Nanobody interface variants against UPF0223 protein RBAM_014500

Target, UPF0223 protein RBAM_014500: MEYQYPMNEDWTTEEAVDVIAFFQQVENAYEKGADRDRLLNAYRRFKEIVPGKAEEKKICSQFEADSTYSPYRTVKQAKQSDQAIIKM

Starting nanobody: EVQLLESGGGEVQPGGSLRLSCAASGFTYDNSFDSWYRQAPGKQREWVSTITRGGSTFYAESVKGRFTISRDNAKNTLYLQMSSLRAEDTAVYYCAKNVILPAWYSSNLIETYWGQGTLVTVKP

A model of the two together, with the target as the first chain:
Amino acid sequence: MEYQYPMNEDWTTEEAVDVIAFFQQVENAYEKGADRDRLLNAYRRFKEIVPGKAEEKKICSQFEADSTYSPYRTVKQAKQSDQAIIKM
Amino acid sequence: EVQLLESGGGEVQPGGSLRLSCAASGFTYDNSFDSWYRQAPGKQREWVSTITRGGSTFYAESVKGRFTISRDNAKNTLYLQMSSLRAEDTAVYYCAKNVILPAWYSSNLIETYWGQGTLVTVKP
Repeated sequence: MEYQYPMNEDWTTEEAVDVIAFFQQVENAYEKGADRDRLLNAYRRFKEIVPGKAEEKKICSQFEADSTYSPYRTVKQAKQSDQAIIKM
Repeated sequence: EVQLLESGGGEVQPGGSLRLSCAASGFTYDNSFDSWYRQAPGKQREWVSTITRGGSTFYAESVKGRFTISRDNAKNTLYLQMSSLRAEDTAVYYCAKNVILPAWYSSNLIETYWGQGTLVTVKP
């Protein structure tokens, strides 16, 4: 028996869907706009799945390298904005 | 309704390569992302890779560097290029389309559509 990657990248079906949904909200914010509340709720769920700051930084940095979109800046703007739609 | 049809599975020697395909048909929402999962005998289904609407890719650590997810939007087809295959990659591989429903549904409601699976066997 050979173990796969331990917990932090060994997502269940539902966890994978929820993590990727957050990143797609980040993409939407840069491209067409993202609903503020849905983006923040997706981030909250992402943090439940990826609670460690080091792993969060690793995953988010890879996404930013691949997409050029910053999850950090997007979440920061969503938290600071009063607007219903976040457009980066 | 989305229908997904996988193909490309088969037997391969260790170190070999296969390309899996997943043709999608039916209605699709723009706000979706596509994934590959696999299930080895006696194990839980596990996530393999995802490509987002915008083209960003994600991989499980166990396949990073060996598998490449891609998509041909003109053909509505998702691919998984597998290389450097190992015995532990033996599994039924499933494609999935995850649709994020519009905000008027009042939640982060995601509908997931599954293919029937295609078997990949890596033999000595």

The site was a mostly helical face of the target. A hydrophobic patch around V17, I20, A21, F23 and F63 lay beside the polar residues Q24, E27, N28 and E31. The binder's CDR1 and CDR2 covered these areas, its framework rested near target T13, and CDR3 reached target R38. Residues are numbered sequentially along each chain, not by an antibody scheme. All structures were computer models, and the effects on binding were predicted from them rather than measured.

1. F58->L, in CDR2, was predicted to destabilize the complex strongly relative to the starting design. The phenylalanine had packed against target I20, F23 and F63, whereas the leucine variant could not be placed reliably. Leucine is also hydrophobic, so the size or flat shape of the ring probably mattered.

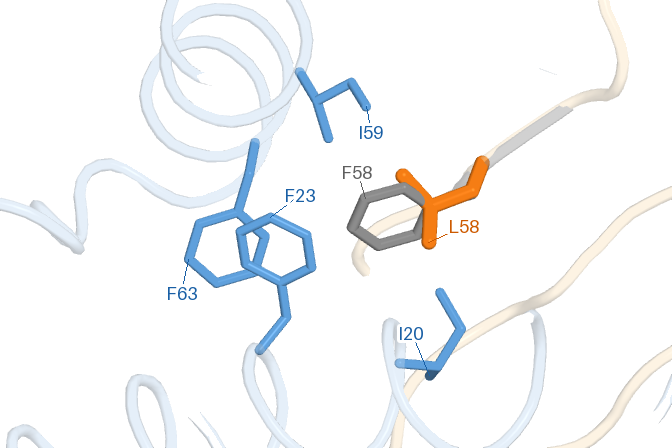
F58->L laid onto the earlier pose, with the old side chain gray, the new one orange and target I20, F23, I59 and F63 blue. The close-ups each come from a single predicted structure, whose polar contacts are dashed; some don't hold up in repeat predictions, and the text doesn't count them.

2. The CDR1 swap F33->V brought a large predicted destabilization. Binder F33 had lain across V17, I20, A21 and Q24 on one face of a target helix. No dependable model emerged with valine, which was probably too short to span those turns.

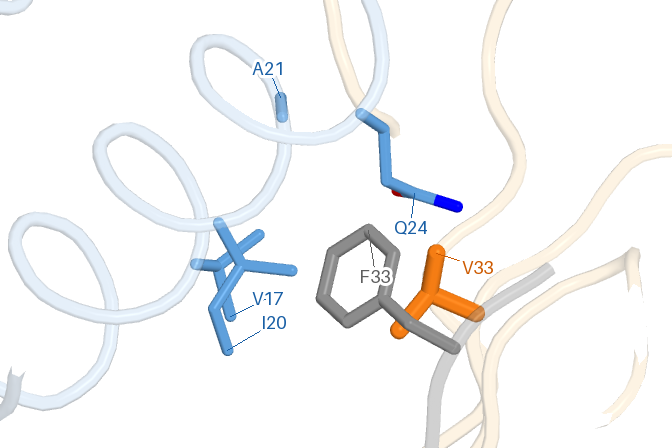
F33->V beside target V17, I20, A21 and Q24.

3. In CDR3, L101->R was predicted to destabilize the complex. The leucine had made a backbone hydrogen bond to target R38, and the variant's placement was uncertain. Arginine could in principle keep a backbone bond, but its positive charge may have been unwelcome next to that of R38.

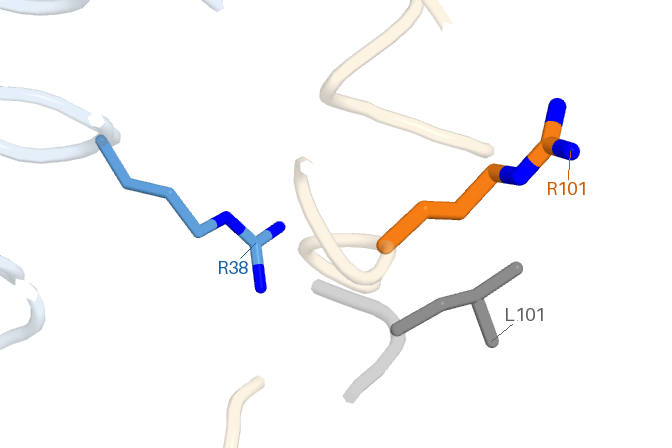
L101->R laid onto the earlier pose, near target R38.

4. With F58->V, the predicted complex was greatly destabilized. The swap removed the ring that had met target I20, F23 and F63, and left no clear binding arrangement. As with leucine, a smaller aliphatic side chain appeared unable to fill that space.

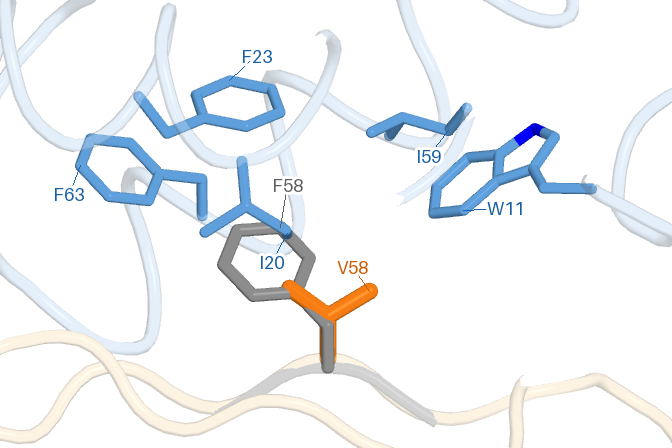
F58->V overlaid on the earlier pose, with target W11, I20, F23, I59 and F63.

5. The paired CDR2 swaps F58->Y/Y59->D were predicted to destabilize the complex severely. One added a hydroxyl to the ring facing target I20, F23 and F63. The other put a negative charge at a position with no consistent target contact. Without a trustworthy model of the variant, the loss could not be traced to either swap alone.

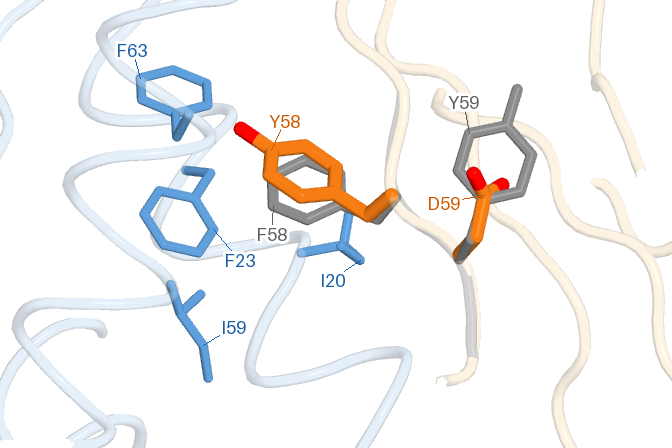
F58->Y/Y59->D laid onto the earlier pose, with target I20, F23, I59 and F63.

6. S32->Y, in CDR1, destabilized the complex in the prediction. The serine had formed a backbone hydrogen bond to target Q24, and the tyrosine's contacts could not be established. A bulky ring may have disturbed the loop's close approach to the helix.

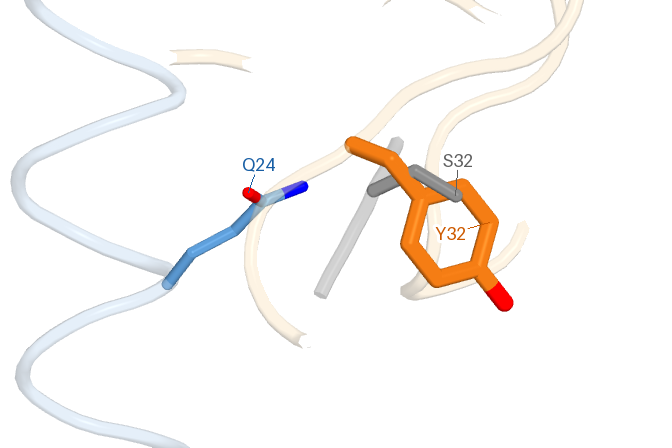
S32->Y next to target Q24.

7. A large destabilization was predicted for F33->R/S56->R. Binder F33 had covered target V17, I20, A21 and Q24, while S56 in CDR2 had hydrogen-bonded to target E27. The variant had no reliable placement. Arginine might complement E27, but any such benefit did not rescue the pair.

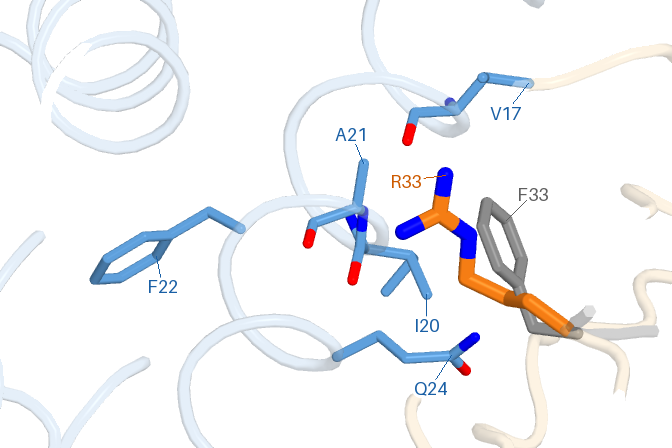
The F33->R swap laid onto the earlier pose, with target V17, I20, A21, F22 and Q24.

8. F33->R alone was predicted to destabilize the complex strongly, so it did not need the second arginine to do harm. Its binding geometry was again unresolved. A flexible, charged side chain was presumably a poor substitute for a ring over target V17, I20 and A21. The starting nanobody remained the best design so far.

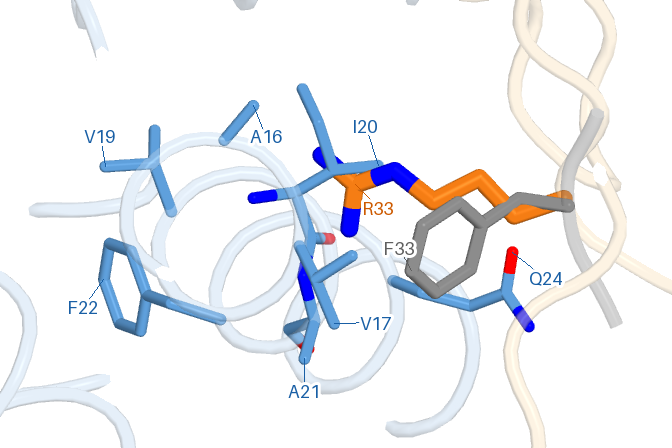
F33->R overlaid on the earlier pose, among target residues including V17, I20, A21 and Q24.

9. Y59->R, in CDR2, was predicted to stabilize the complex and was carried forward. The tyrosine had lacked a steady partner, while the arginine just grazed target Q62 and D66. Attraction to the acidic D66 may have helped, although such light contact did not fully explain the gain.

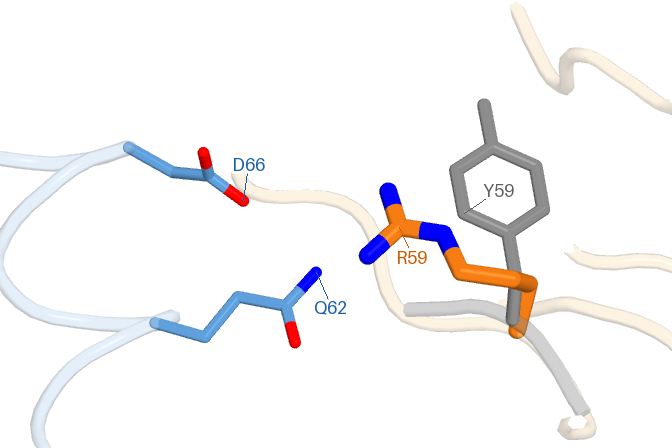
Y59->R with target Q62 and D66.

10. Made alongside R59, F58->Y further stabilized the predicted complex and gave the new best design so far. The binder shifted on the target, and the ring went from packing against target I20, F23 and F63 to meeting Y3 and I20. Framework W47 traded target W11 for M7 and T13. Binder N31 lost its hydrogen bond to target Q24 but gained packing against R38, and binder T52 stopped packing against target E27. The benefit may have come from this wider rearrangement more than from the hydroxyl itself.

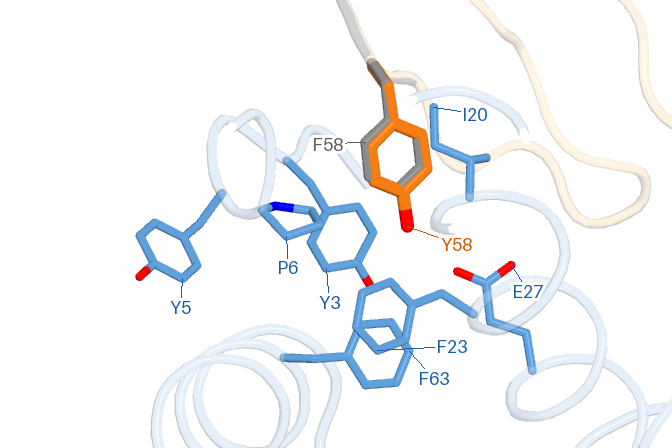
F58->Y with the old binder laid onto the new pose, near target residues including Y3, I20, F23 and F63.

11. The reversion R59->Y was predicted to destabilize the complex sharply. In the shifted arrangement, binder R59 had formed a salt bridge with target E2 and a hydrogen bond to the backbone of target Y3. With tyrosine restored, no convincing arrangement was found. Arginine thus appeared to anchor the target's N-terminal segment, which might also explain why Y58 had fared poorly beside an aspartate in variant 5.

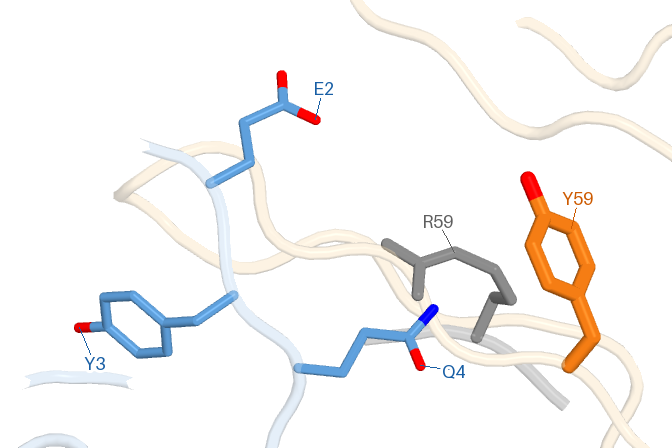
R59->Y beside target E2, Y3 and Q4.

12. Together, N31->D/A103->L were predicted to stabilize the complex, and both were kept. In CDR1, N31 had hydrogen-bonded to target Q25, whereas D31 bonded to Q24, Q25 and N28 and still packed against R38. In CDR3, L103 rested on target N41 as the alanine had. Binder I100 and L109 gained packing against target Q24 and A21, respectively. Binder D30 exchanged its salt bridge with target K32 for a backbone hydrogen bond, and binder Y58 lost contact with target Y3. A carboxylate plausibly suited the amide donors and nearby arginine, but neither swap was tested alone.

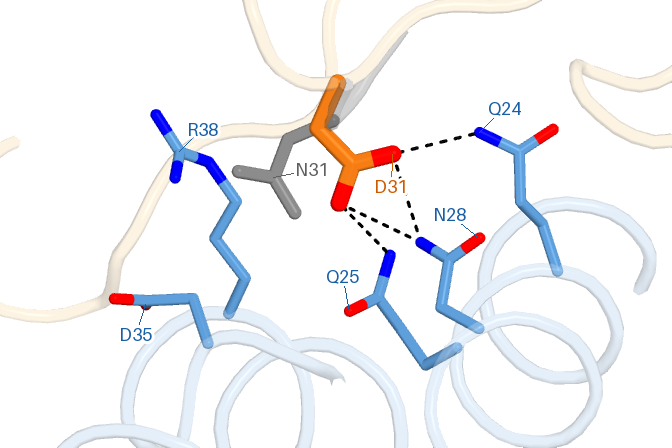
The N31->D swap with target Q24, Q25, N28, D35 and R38.

13. Y58->F left the predicted stability essentially unchanged, so the best design so far kept Y58. Both rings packed against target Y5, M7, I20 and F23. In this background the hydroxyl seemed dispensable, suggesting that its advantage in variant 10 had depended on context.

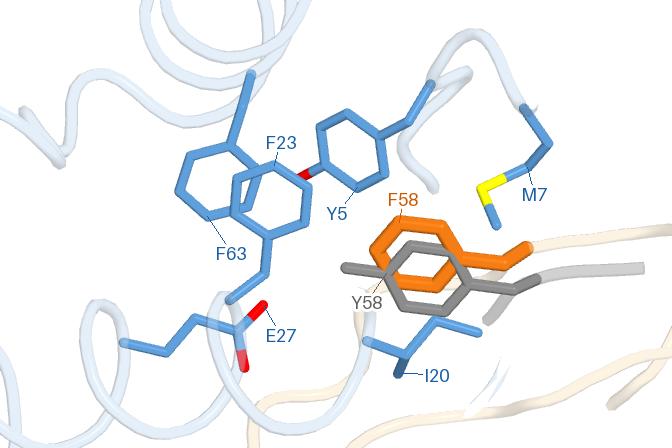
Y58->F among target Y5, M7, I20, F23, E27 and F63.

14. For Y58->D, the prediction was a greatly destabilized complex. The ring had sat against target Y5, M7, I20 and F23, and the aspartate variant could not be positioned with confidence. A short, charged side chain probably gave up that packing while being costly to bury in a nonpolar patch.

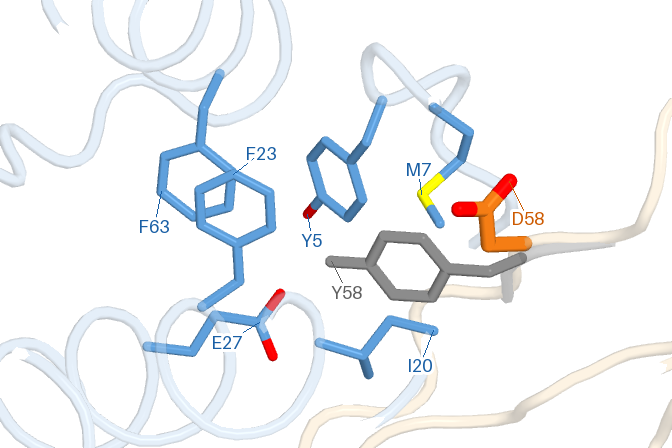
Y58->D laid onto the earlier pose, with target Y5, M7, I20, F23, E27 and F63.

15. The CDR3 swap P102->Q was predicted to destabilize the complex strongly. Proline had packed against target D37 and R38, but glutamine only brushed R38. Binder W47 lost its contacts with target T13, and binder D30 its backbone bond to target K32. New contacts from binder L101 to target R38, and from binder L103 to target Q25 and R38, did not compensate. Proline restricts the backbone and may have held the loop in a shape that fitted the site.

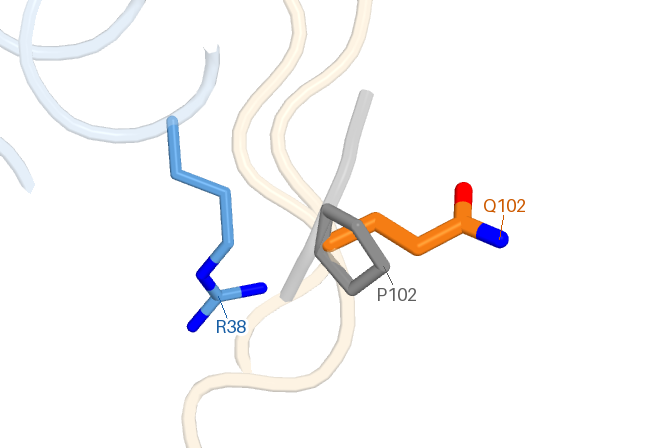
P102->Q near target R38, with the old binder laid onto the new pose.

16. G54->K, in CDR2, was predicted to be about neutral and was not kept. Glycine had scarcely reached target E31, while lysine packed against E27 and E31 and formed a salt bridge with the latter. However, binder R53 lost its own bridge to E31, and binder D30 its backbone bond to target K32. The new charge pair apparently just replaced an existing one.

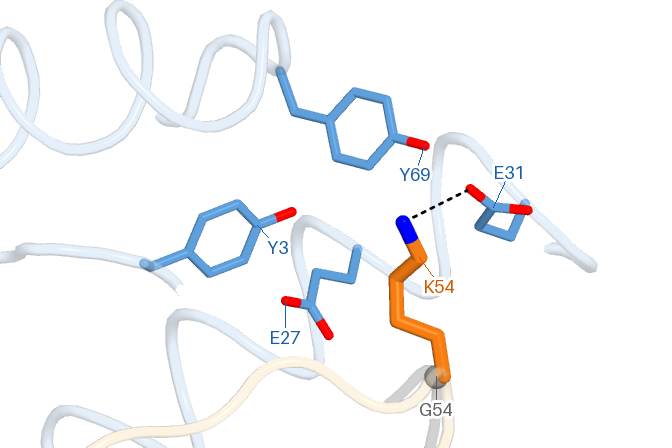
G54->K with target Y3, E27, E31 and Y69.

17. Y58->F/W104->Y neither stabilized nor destabilized the predicted complex appreciably, and the best design so far stood. The ring at 58 kept target Y5, I20 and F23 and exchanged M7 for F63. In CDR3, W104 had packed against and hydrogen-bonded to target D37, whereas Y104 found no lasting partner. Binder P102 also lost its packing against target R38. The tryptophan's contacts therefore seemed nonessential, at least in this pairing.

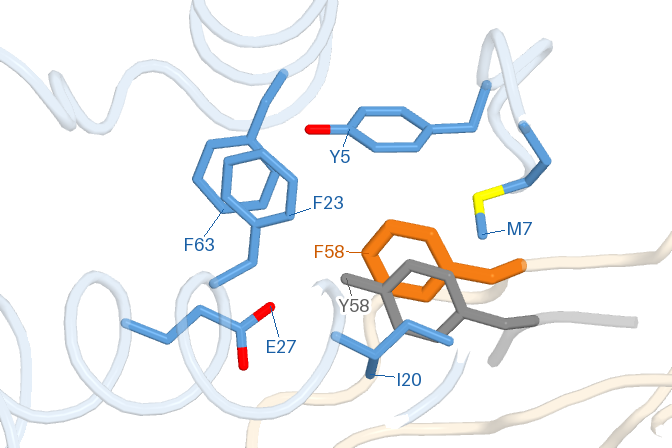
The Y58->F swap with target Y5, M7, I20, F23, E27 and F63.

18. Little change in stability was predicted for S56->I, which was not carried forward. Serine had packed against target Y3 and Y5 and hydrogen-bonded to E27, while isoleucine only packed against E27. Binder T52 gained packing there too, but binder R53 lost its bonds to target N28 and E31, and binder Y58 lost target F23. The contacts did not explain why these losses cost so little.

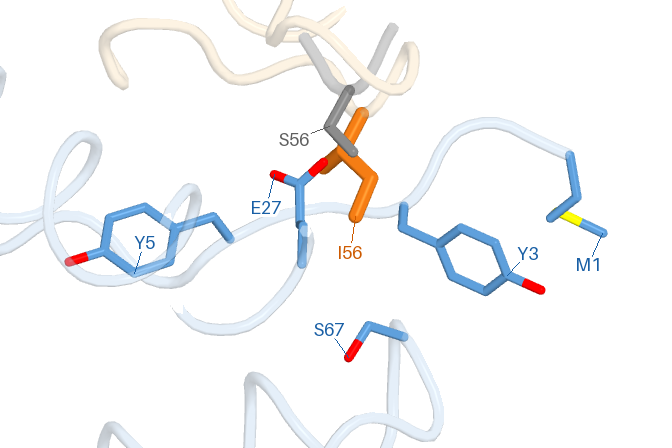
S56->I beside target M1, Y3, Y5, E27 and S67.

19. The CDR2 pair R53->T/T57->F was predicted to destabilize the complex and was dropped. T53 kept the backbone hydrogen bond to target Q24 but lacked arginine's hydrogen bond to N28, salt bridge with E31 and packing against N28 and K32. F57 packed against target E2, where threonine had only skimmed M1, E2 and Y3. Binder T52 gained contact with target Q24 as binder D31 and I100 lost theirs. Losing arginine's reach may have outweighed relief from the like charge of target K32, though the swaps were not separated.

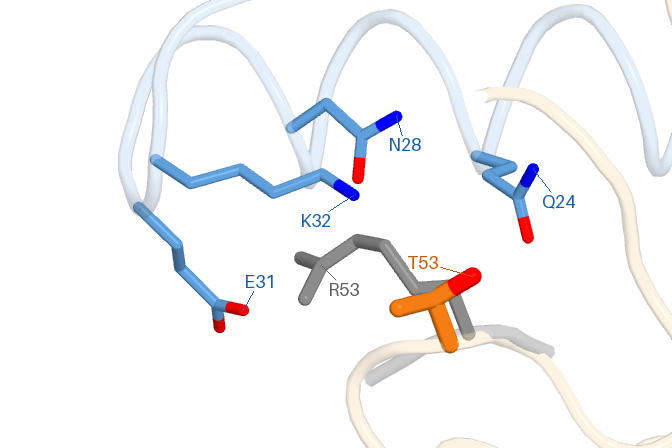
The R53->T swap with target Q24, N28, E31 and K32.

The best design overall was variant 12, carrying N31->D/F58->Y/Y59->R/A103->L. Its interface was modelled with confidence, and its complex was predicted to be far more stable than the starting one.

Final nanobody: EVQLLESGGGEVQPGGSLRLSCAASGFTYDDSFDSWYRQAPGKQREWVSTITRGGSTYRAESVKGRFTISRDNAKNTLYLQMSSLRAEDTAVYYCAKNVILPLWYSSNLIETYWGQGTLVTVKP

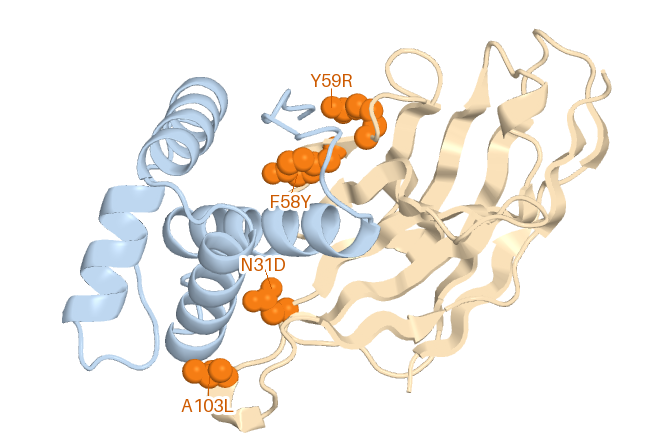
The whole final complex, with the target pale blue, the binder pale orange and the side chains that differ from the start as orange spheres.

Against this target, the predictions favored aromatic rings at binder positions 33 and 58: phenylalanine at 33 over target V17, I20, A21 and Q24, and tyrosine or phenylalanine at 58 against target Y5, M7, I20 and F23. Around that core, they favored arginine at 59, which in the final model bonded to target E2, Y3 and Q4, and proline at 102 against target D37 and R38. Binder D31, among the target's amide side chains, and L103, on target N41, were favored as a pair. Keeping binder R53 near target N28 and E31 was likewise supported only by a paired swap.

Binder positions 54, 56 and 104 tolerated the swaps tried, with no predicted gain. The predictions argued against smaller aliphatic or charged residues in place of either core ring, a bulky ring at 32, a positive charge at 101 near target R38, and giving up R59 or P102.